# Editing an antibody against rubredoxin

A histidine directly follows the second cysteine pair in rubredoxin from *Dubosiella newyorkensis*, offering a binder both a ring to pack against and a hydrogen-bonding partner. This protein was the target of an antibody Fv.

Target: MEAFDTAVQLEPKTDVWVCTVCGWMYDPKLGLPAKGIEPGTSFEDLPYDFVCPLCHAPKSDFVMKVEVNPDDGGESITNA

Starting design: VH: EVQLLESGGGLVQPGGSLRLSCAASGFTLSNGLSSWVRQAPGKGLEWVSAIVGSGGNTYYADSVKGRFTISRDNSKNTLYLQMNSLRAEDTAVYYCAKWYNGNLYWGQGTLVTVSS VL: DIQMTQSPSSLSASVGDRVTITCRASQSIKDYLNWYQQKPGKAPKLLIYAADLLQSGVPSRFSGSGSGTDFTLTISSLQPEDFATYYCQQGDYSSIYTFGQGTKVEIK

Co-folded model of the target and the binder:
């Protein structure tokens, strides 16, 4: 019965996360190599004590950027 | 177009009060970081105050603590700075500043002159 | 408040020169330091954040270094458009943001 096992995602998470304090974005494809975070590191795998490099807000102040059509506008959480 | 427009500056005597407003257009003020920064004539930038989060956590420079109050009214899309017990050294152009989409936006500034 | 002291207060240099501006914090601020450029009549522009991270769209001739209390902004080959005043700024998400007094860079 393989149906219960098919929910596992096979690819690394690439969702962009946005600091709600200052709008800085963490893009997993880029990482932050100068700070020891390699490209391909998901936001979820960042250290517990990770902070926004721009405003130093804690990891808990980030929200995932919702994937939307490009025409949704320039909301502080989404970039078109 | 993203714009911030300050108002409420003017000439006031020492010990007086003013309330500055910063009206945002082209975007909605959110629970993110909004701040007031001032620049005295011929001088550098001086951070004054900030407000962040839905609960409105506030922070003040020591030079204004106890005299100035920052607030935000999201329903009016406006940031405020209530300035009490004004002193000559508070004379400056006051800017509001807002981080939006990873960019820092500034208003045009409003002049506050504190003089007898 | 943490005091930020920049050096020098002003300098003159020729196009192509290497320019170095320093910023000292009165106590350790880790790498929580930004550098801004301000031209007359314009809003400040972020150049460097987290002491050594280059903001998108900023030319690679700008670089930052340092941690703790001593920080440096370097312009490797000064260009005419780099005539401006430069500010360092420290800040923590839950505390005070403090600017240095500024360094005016004039082109000879």
């Amino acid at each position: 019965m393989e149906a219960f096992d098919t929910a596992v995602q096979l690819e690394p998470k690439t969702d962009v996360w946005v600091c709600t304090v200052c709008g800085w974005m963490y893009d997993p494809k880029l990482g932050l190599p100068a700070k020891g975070i390699e490209p391909g590191t998901s936001f979820e795998d960042l250290p517990y004590d990770f902070v926004c490099p721009l405003c130093h807000a804690p990891k808990s102040d980030f929200v995932m950027k919702v994937e939307v059509n490009p025409d949704d506008g320039g909301e502080s959480i989404t970039n078109a | 177009e993203v714009q911030l427009l300050e108002s409420g500056g003017g000439l006031v005597q020492p010990g007086g009060s003013l309330r500055l407003s910063c009206a945002a257009s082209g975007f909605t003020l959110s629970n993110g970081l909004s701040s007031w920064v001032r620049q005295a004539p011929g001088k550098g930038l001086e951070w004054v105050s900030a407000i962040v989060g839905s609960g409105g956590n506030t922070y003040y420079a020591d030079s204004v603590k106890g005299r100035f109050t920052i607030s935000r009214d999201n329903s009016k899309n406006t940031l405020y700075l209530q300035m009490n017990s004004l002193r000559a050294e508070d004379t400056a152009v006051y800017y509001c500043a807002k981080w939006y989409n990873g960019n820092l936006y500034w208003g045009q500034g409003t002049l506050v002159t504190v003089s007898s | 408040d943490i005091q930020m002291t920049q050096s020098p207060s002003s300098l003159s240099a020729s196009v192509g020169d290497r320019v170095t501006i320093t910023c000292r914090a009165s106590q350790s601020i880790k790498d929580y330091l930004n550098w801004y450029q301000q031209k007359p009549g314009k809003a400040p522009k972020l150049l460097i954040y987290a002491a050594d991270l280059l903001q998108s769209g900023v030319p690679s001739r700008f670089s930052g270094s340092g941690s703790g209390t001593d920080f440096t902004l370097t312009i490797s080959s000064l260009q005419p458009e780099d005539f401006a005043t430069y500010y360092c700024q420290q800040g923590d998400y839950s505390s005070i943001y403090t600017f240095g007094q500024g360094t005016k860079v004039e082109i000879k």

All structures and binding effects described here were computed, not measured. Binder residues are marked HC (heavy chain) or LC (light chain), unmarked residues belong to the target, and numbering is sequential along each chain. Each step was compared with the baseline, the best design so far.

Initially, LC Tyr32, LC Gly91 and LC Tyr93 met that histidine, His56. LC Tyr49 lay against Trp24, Pro53 and Leu54, HC Trp99 touched Cys22 and Leu54, and LC Asp31 and LC Asp52 formed salt bridges with Lys35.

## Step 1: LC Y49Q and LC A50V

LC Y49Q with LC A50V gave a large predicted loss. No reliable pose emerged. Glutamine removed the framework ring that had covered Trp24, Pro53 and Leu54, while valine added bulk beside Pro53. Either edit could have been responsible.

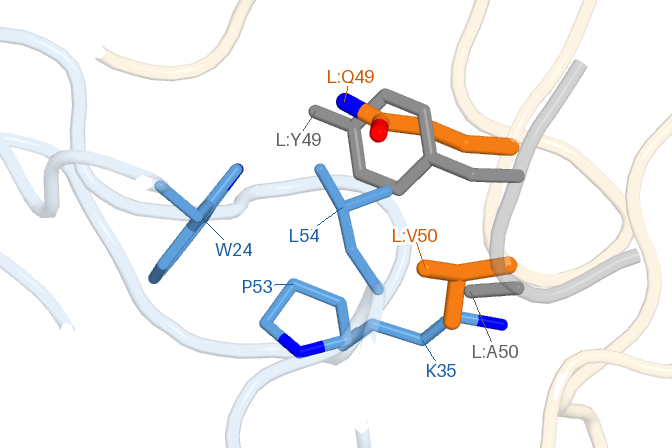
LC Y49Q and LC A50V are shown near Trp24, Lys35, Pro53 and Leu54, with old side chains gray, new ones orange and target residues blue. These views use one predicted model apiece and draw its polar contacts as dashes; the discussion ignores those that don't recur across predictions.

## Step 2: HC N101G and LC Y32E

HC N101G and LC Y32E left predicted affinity about level and were not kept. Glycine gave up a hydrogen bond to Asn79, while glutamate still lay against His56 and also reached Val51. Elsewhere, new backbone bonds to Cys22 and Pro53 may have offset LC Tyr49 parting from Trp24.

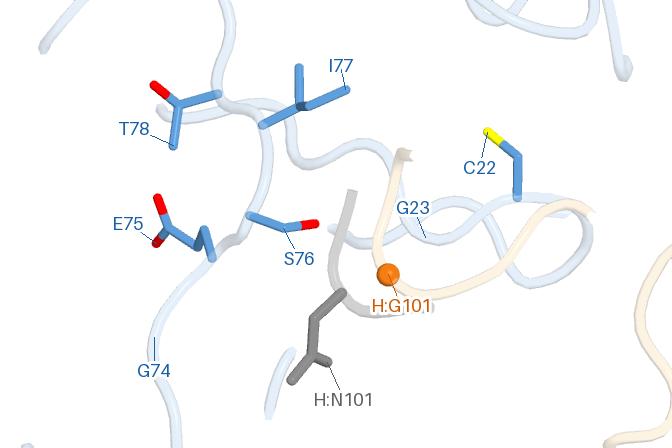
HC N101G is shown with Cys22, Gly23, Ser76 and Ile77.

## Step 3: LC Y49L and LC D92S

With LC Y49L and LC D92S, the design ranked far lower. It could not be placed confidently. LC Asp92 had only grazed Cys55 and His56, so suspicion fell on the leucine, which is hydrophobic but lacks tyrosine's flat face and hydroxyl.

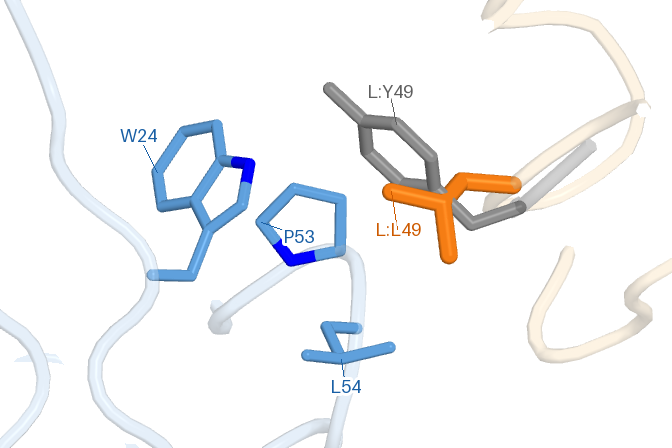
LC Y49L appears beside Trp24, Pro53 and Leu54.

## Step 4: HC S30R and LC Y49A

Combining HC S30R with LC Y49A lowered predicted affinity. The pose was again uncertain. HC Ser30 had made no lasting contact, whereas alanine removed the ring over Pro53 and Leu54. Every replacement of LC Tyr49 had fared badly, suggesting that the ring mattered, though none was tested alone.

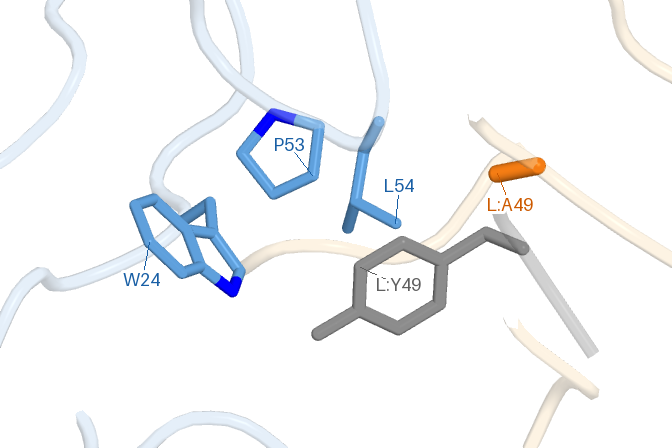
LC Y49A is drawn with Trp24, Pro53 and Leu54.

## Step 5: HC N31S and LC Y32R

HC N31S with LC Y32R ranked higher and became the baseline. Arginine kept the packing on His56, extended it to Val51 and donated a hydrogen bond to the Asp49 backbone. Its long stem and charged tip plausibly suited this acidic edge, while HC position 31 made no steady contact before or after.

Nearby, LC Lys30 gained a salt bridge with Asp49. LC Asn34 bonded to the Leu54 backbone, and HC Gly102 to that of Cys22. LC Tyr49 let go of Trp24, so that particular contact appeared dispensable.

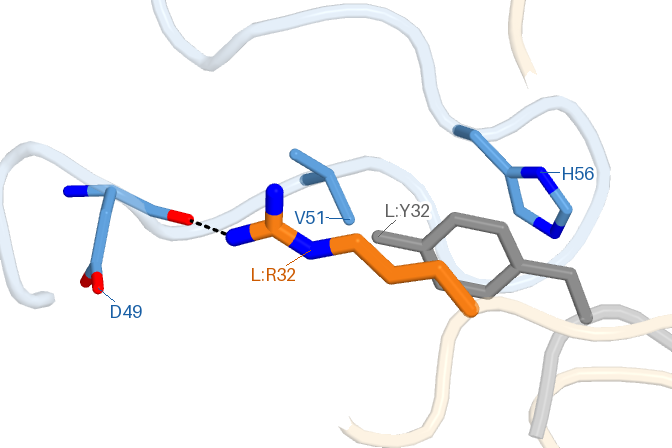
LC Y32R is shown with Asp49, Val51 and His56.

## Step 6: HC W99Y and HC N101G

HC W99Y and HC N101G brought a predicted loss. Tryptophan had spanned Cys22, Leu54 and Cys55, but the smaller tyrosine missed Cys55, and LC Arg32 lost its bond to Asp49. HC position 101 only brushed the target either way, making the reduced ring the likelier cause.

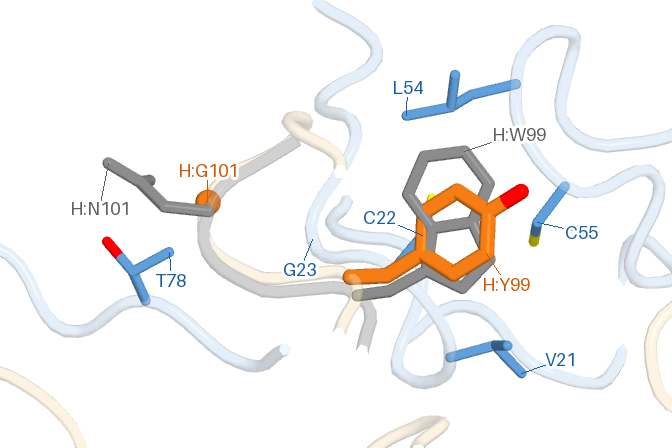
HC W99Y and HC N101G appear near Cys22, Gly23, Leu54 and Cys55.

## Step 7: HC L33T and LC Y93F

After HC L33T and LC Y93F, predicted affinity fell. Threonine still touched Val21 but lacked leucine's backbone bond to it. In this baseline, LC Tyr93 had packed against Val21, Ala57 and Asp61 and hydrogen-bonded to Asp61. Phenylalanine, having no hydroxyl, kept only Val21. Either lost bond may have mattered.

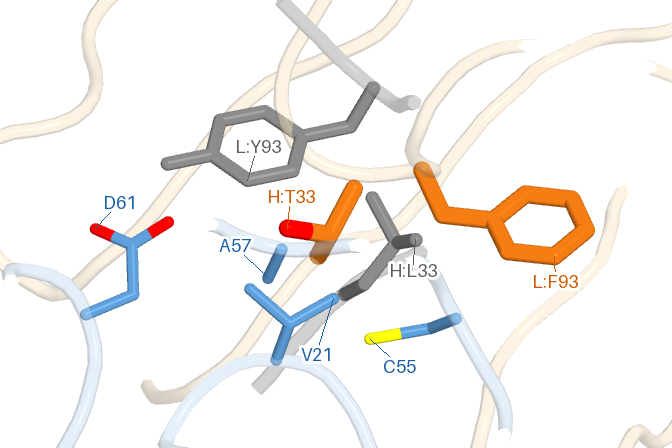
LC Y93F and HC L33T are drawn with Val21, Cys55, Ala57 and Asp61.

## Step 8: LC D31L and LC N34M

The pairing of LC D31L and LC N34M ranked far lower. It yielded no dependable pose. Leucine could not replace aspartate's salt bridge to Lys35, nor methionine the asparagine's hydrogen bonds to His56 and the Leu54 backbone. These target groups probably needed polar partners.

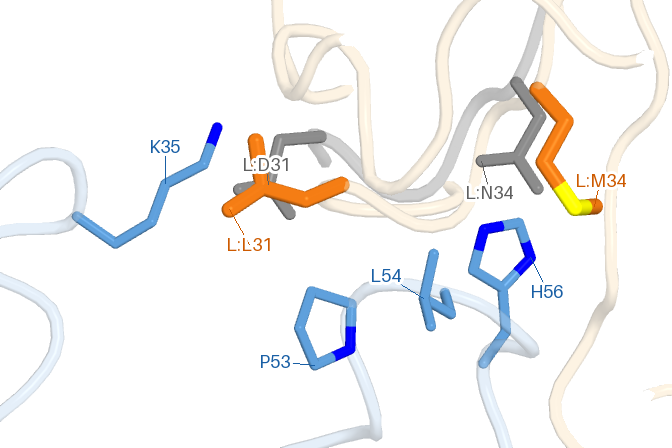
LC D31L and LC N34M are laid onto the earlier design's pose near Lys35, Pro53, Leu54 and His56.

## Step 9: HC G102V and LC G91L

HC G102V plus LC G91L sent predicted affinity sharply down. Valine kept the backbone bond to Cys22 and added packing on Trp24 and Leu54. Leucine touched Cys55 and His56, but glycine's backbone bond to His56 vanished, and LC Asn34 and LC Asp92 also lost hold of that histidine. Added bulk may have disrupted a close polar fit.

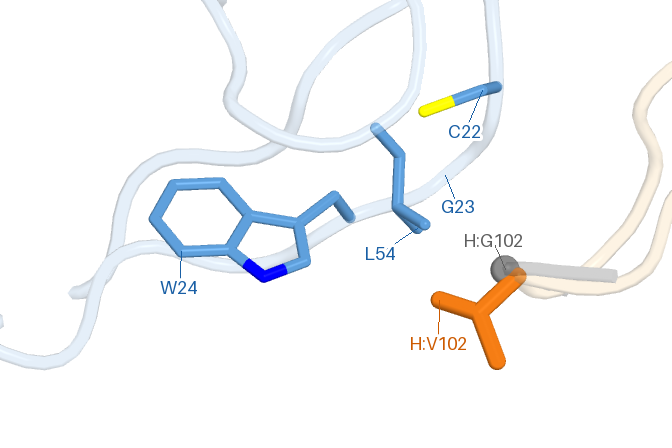
HC G102V is shown among Cys22, Gly23, Trp24 and Leu54.

## Step 10: HC L33F and HC G102P

HC L33F and HC G102P produced a predicted gain, and both were carried forward. The pose shifted. Where leucine had packed on Val21 and bonded to its backbone, phenylalanine did both with Cys22. Proline, which has no backbone NH to donate, gave up glycine's bond to Cys22 and made no steady contact.

HC Gly53 now bonded to the Val21 backbone, and HC Trp99 moved from Cys22 onto Gly23 and Trp24. The light chain's links to Asp49 were lost. The benefit probably came from this overall reseating, so neither edit could be credited alone.

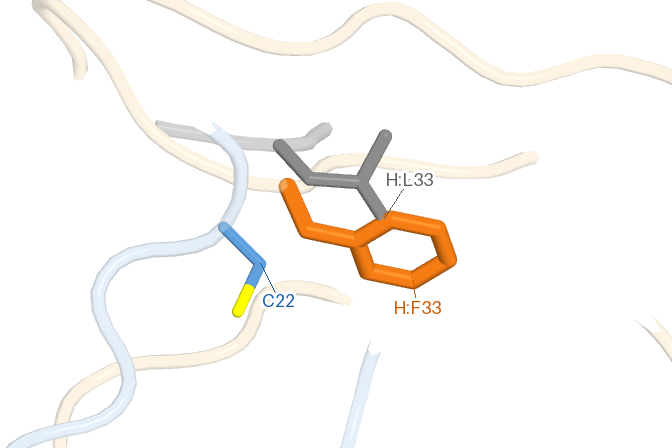
HC L33F appears beside Cys22, with the old binder laid onto the new pose.

## Step 11: HC N57S and HC N101G

With HC N57S and HC N101G, predicted affinity fell steeply. HC position 57 had no stable contact in either design. HC Asn101, however, had come to pack on Met25 and bond to its backbone. Glycine lost this hold, the pose moved, and the backbone bonds of HC Phe33 and HC Gly53 disappeared. The same edit had been tolerated in step 2, suggesting that asparagine's value depended on the pose.

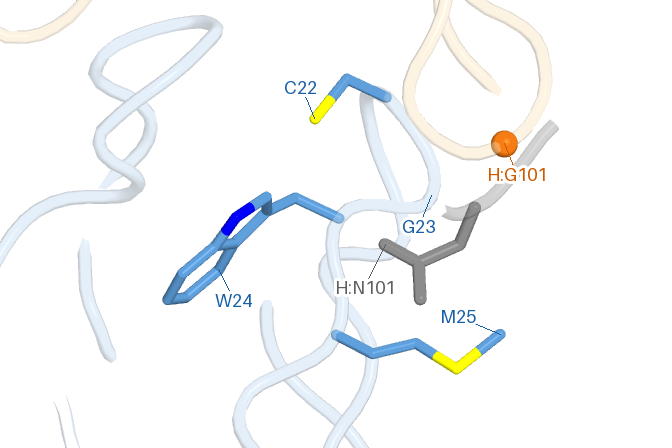
HC N101G is drawn with Cys22, Gly23, Trp24 and Met25.

## Step 12: LC G91F and LC Y93N

The design carrying LC G91F and LC Y93N ranked lower. Phenylalanine traded the backbone bond to His56 for packing on Leu54. Asparagine merely skimmed Cys55 and His56, where tyrosine had covered Val21 and the stretch from Cys55 to Pro58. Both edits plausibly loosened the grip on this loop.

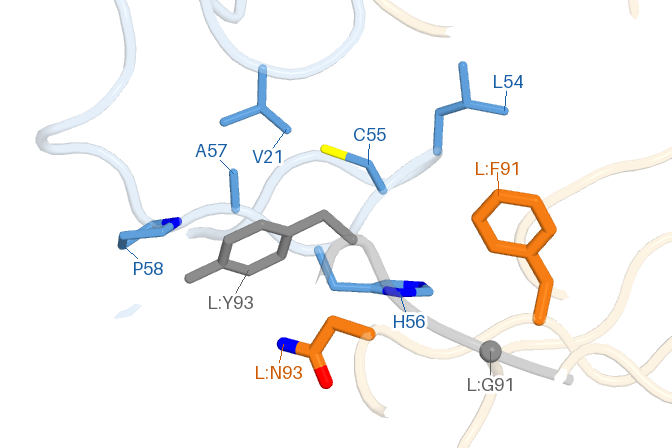
LC Y93N and LC G91F are shown with Val21 and Leu54 through Pro58.

## Step 13: LC A50L and LC G91R

LC A50L together with LC G91R caused a large predicted loss. No convincing pose was found. The small originals had made backbone bonds to Lys35 and His56, respectively, and longer side chains may have prevented so close an approach, consistent with earlier enlargements at both positions.

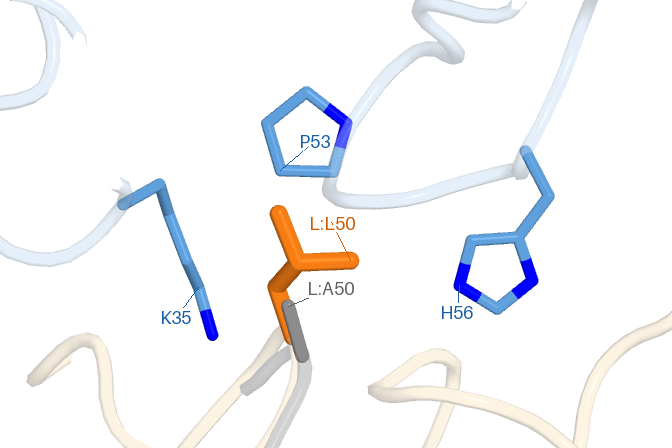
LC A50L appears near Lys35, Pro53 and His56.

## Step 14: HC F33S and HC W99L

HC F33S with HC W99L ranked far below the baseline. Its placement was unresolved. The edits removed the rings that had rested on Cys22 and on Gly23, Trp24 and Leu54, probably leaving too little surface to cover this largely nonpolar patch.

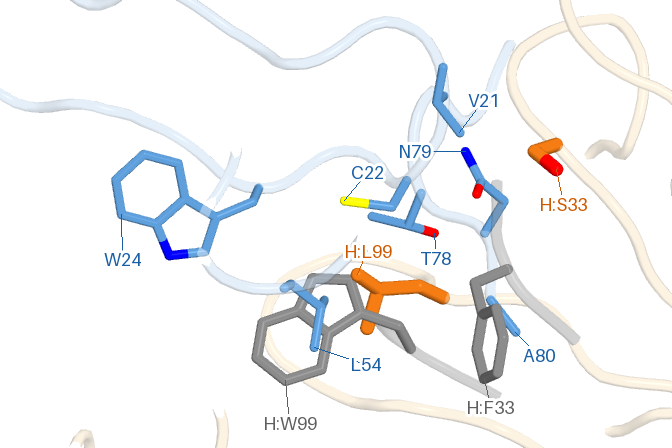
HC W99L and HC F33S are drawn with Val21, Cys22, Trp24 and Leu54.

## Step 15: HC G32S and LC L53H

Following HC G32S and LC L53H, predicted affinity dropped heavily. There was no trustworthy pose to inspect. LC Leu53 had nestled against the target's Leu32, Lys35 and Pro53, where a more polar histidine may have fitted poorly. Serine could also have crowded the spot where HC Gly32 grazed Val21, Cys22 and Gly23.

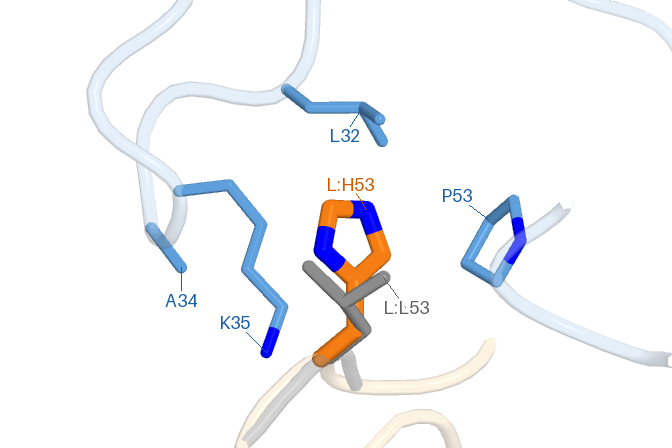
LC L53H is laid onto the earlier design's pose beside Leu32, Ala34, Lys35 and Pro53.

## Step 16: HC S54Y and LC R32Y

HC S54Y and LC R32Y made little difference to the ranking, and the baseline stood. HC position 54 only brushed Thr20 with either residue, and LC Tyr32 lay on His56 as arginine had. Arginine's bond to Asp49 had already gone in step 10, which may explain why reverting it was tolerated.

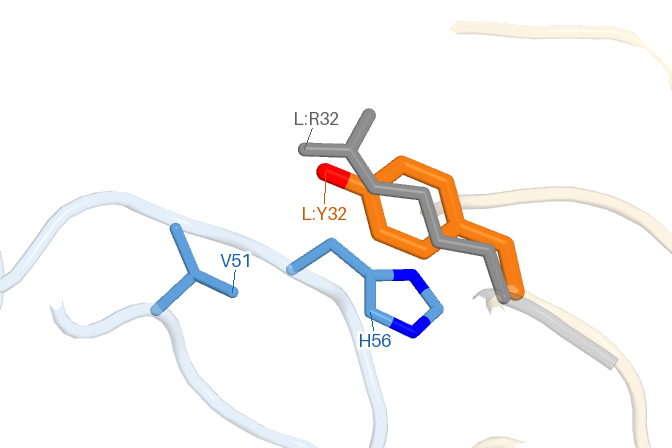
LC R32Y is shown with Val51 and His56.

## The final design

The best design came from step 10 and carried HC N31S, HC L33F, HC G102P and LC Y32R. It ranked far higher than the start, and its interface was predicted with moderate confidence.

Final design: VH: EVQLLESGGGLVQPGGSLRLSCAASGFTLSSGFSSWVRQAPGKGLEWVSAIVGSGGNTYYADSVKGRFTISRDNSKNTLYLQMNSLRAEDTAVYYCAKWYNPNLYWGQGTLVTVSS VL: DIQMTQSPSSLSASVGDRVTITCRASQSIKDRLNWYQQKPGKAPKLLIYAADLLQSGVPSRFSGSGSGTDFTLTISSLQPEDFATYYCQQGDYSSIYTFGQGTKVEIK

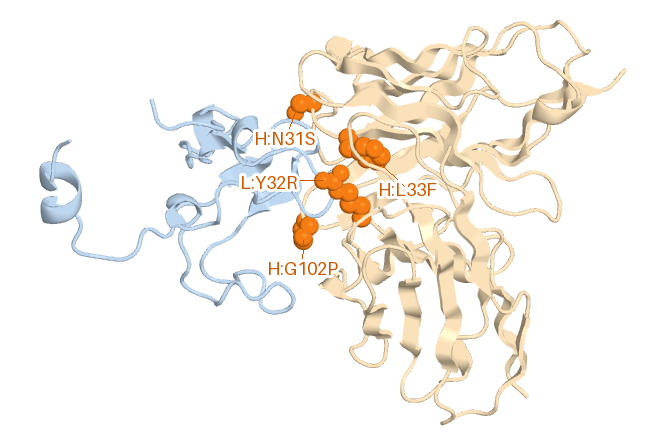
The whole final complex is shown with the target pale blue, the binder pale orange and side chains that differ from the start as orange spheres.

## What this target wants

Because edits came in pairs, preferences at single positions remain inferences. The predictions favored aromatic cover around the cysteine loops: HC Phe33 on Cys22, HC Trp99 on Gly23, Trp24 and Leu54, LC Tyr49 on Pro53 and Leu54, and LC Tyr93 along Cys55 to Pro58. Nonpolar LC Leu53 suited the patch by Leu32.

They also favored polar partners, with LC Asp31 and LC Asp52 facing Lys35 and, in the final pose, HC Asn101 bonding to the Met25 backbone. At LC position 32, either arginine or tyrosine served against His56 in that pose.

The predictions argued against shrinking those rings around the cysteine loops, making LC Asp31 and LC Asn34 hydrophobic, or enlarging LC Ala50 and LC Gly91, whose small size appeared to let the binder's backbone reach Lys35 and His56.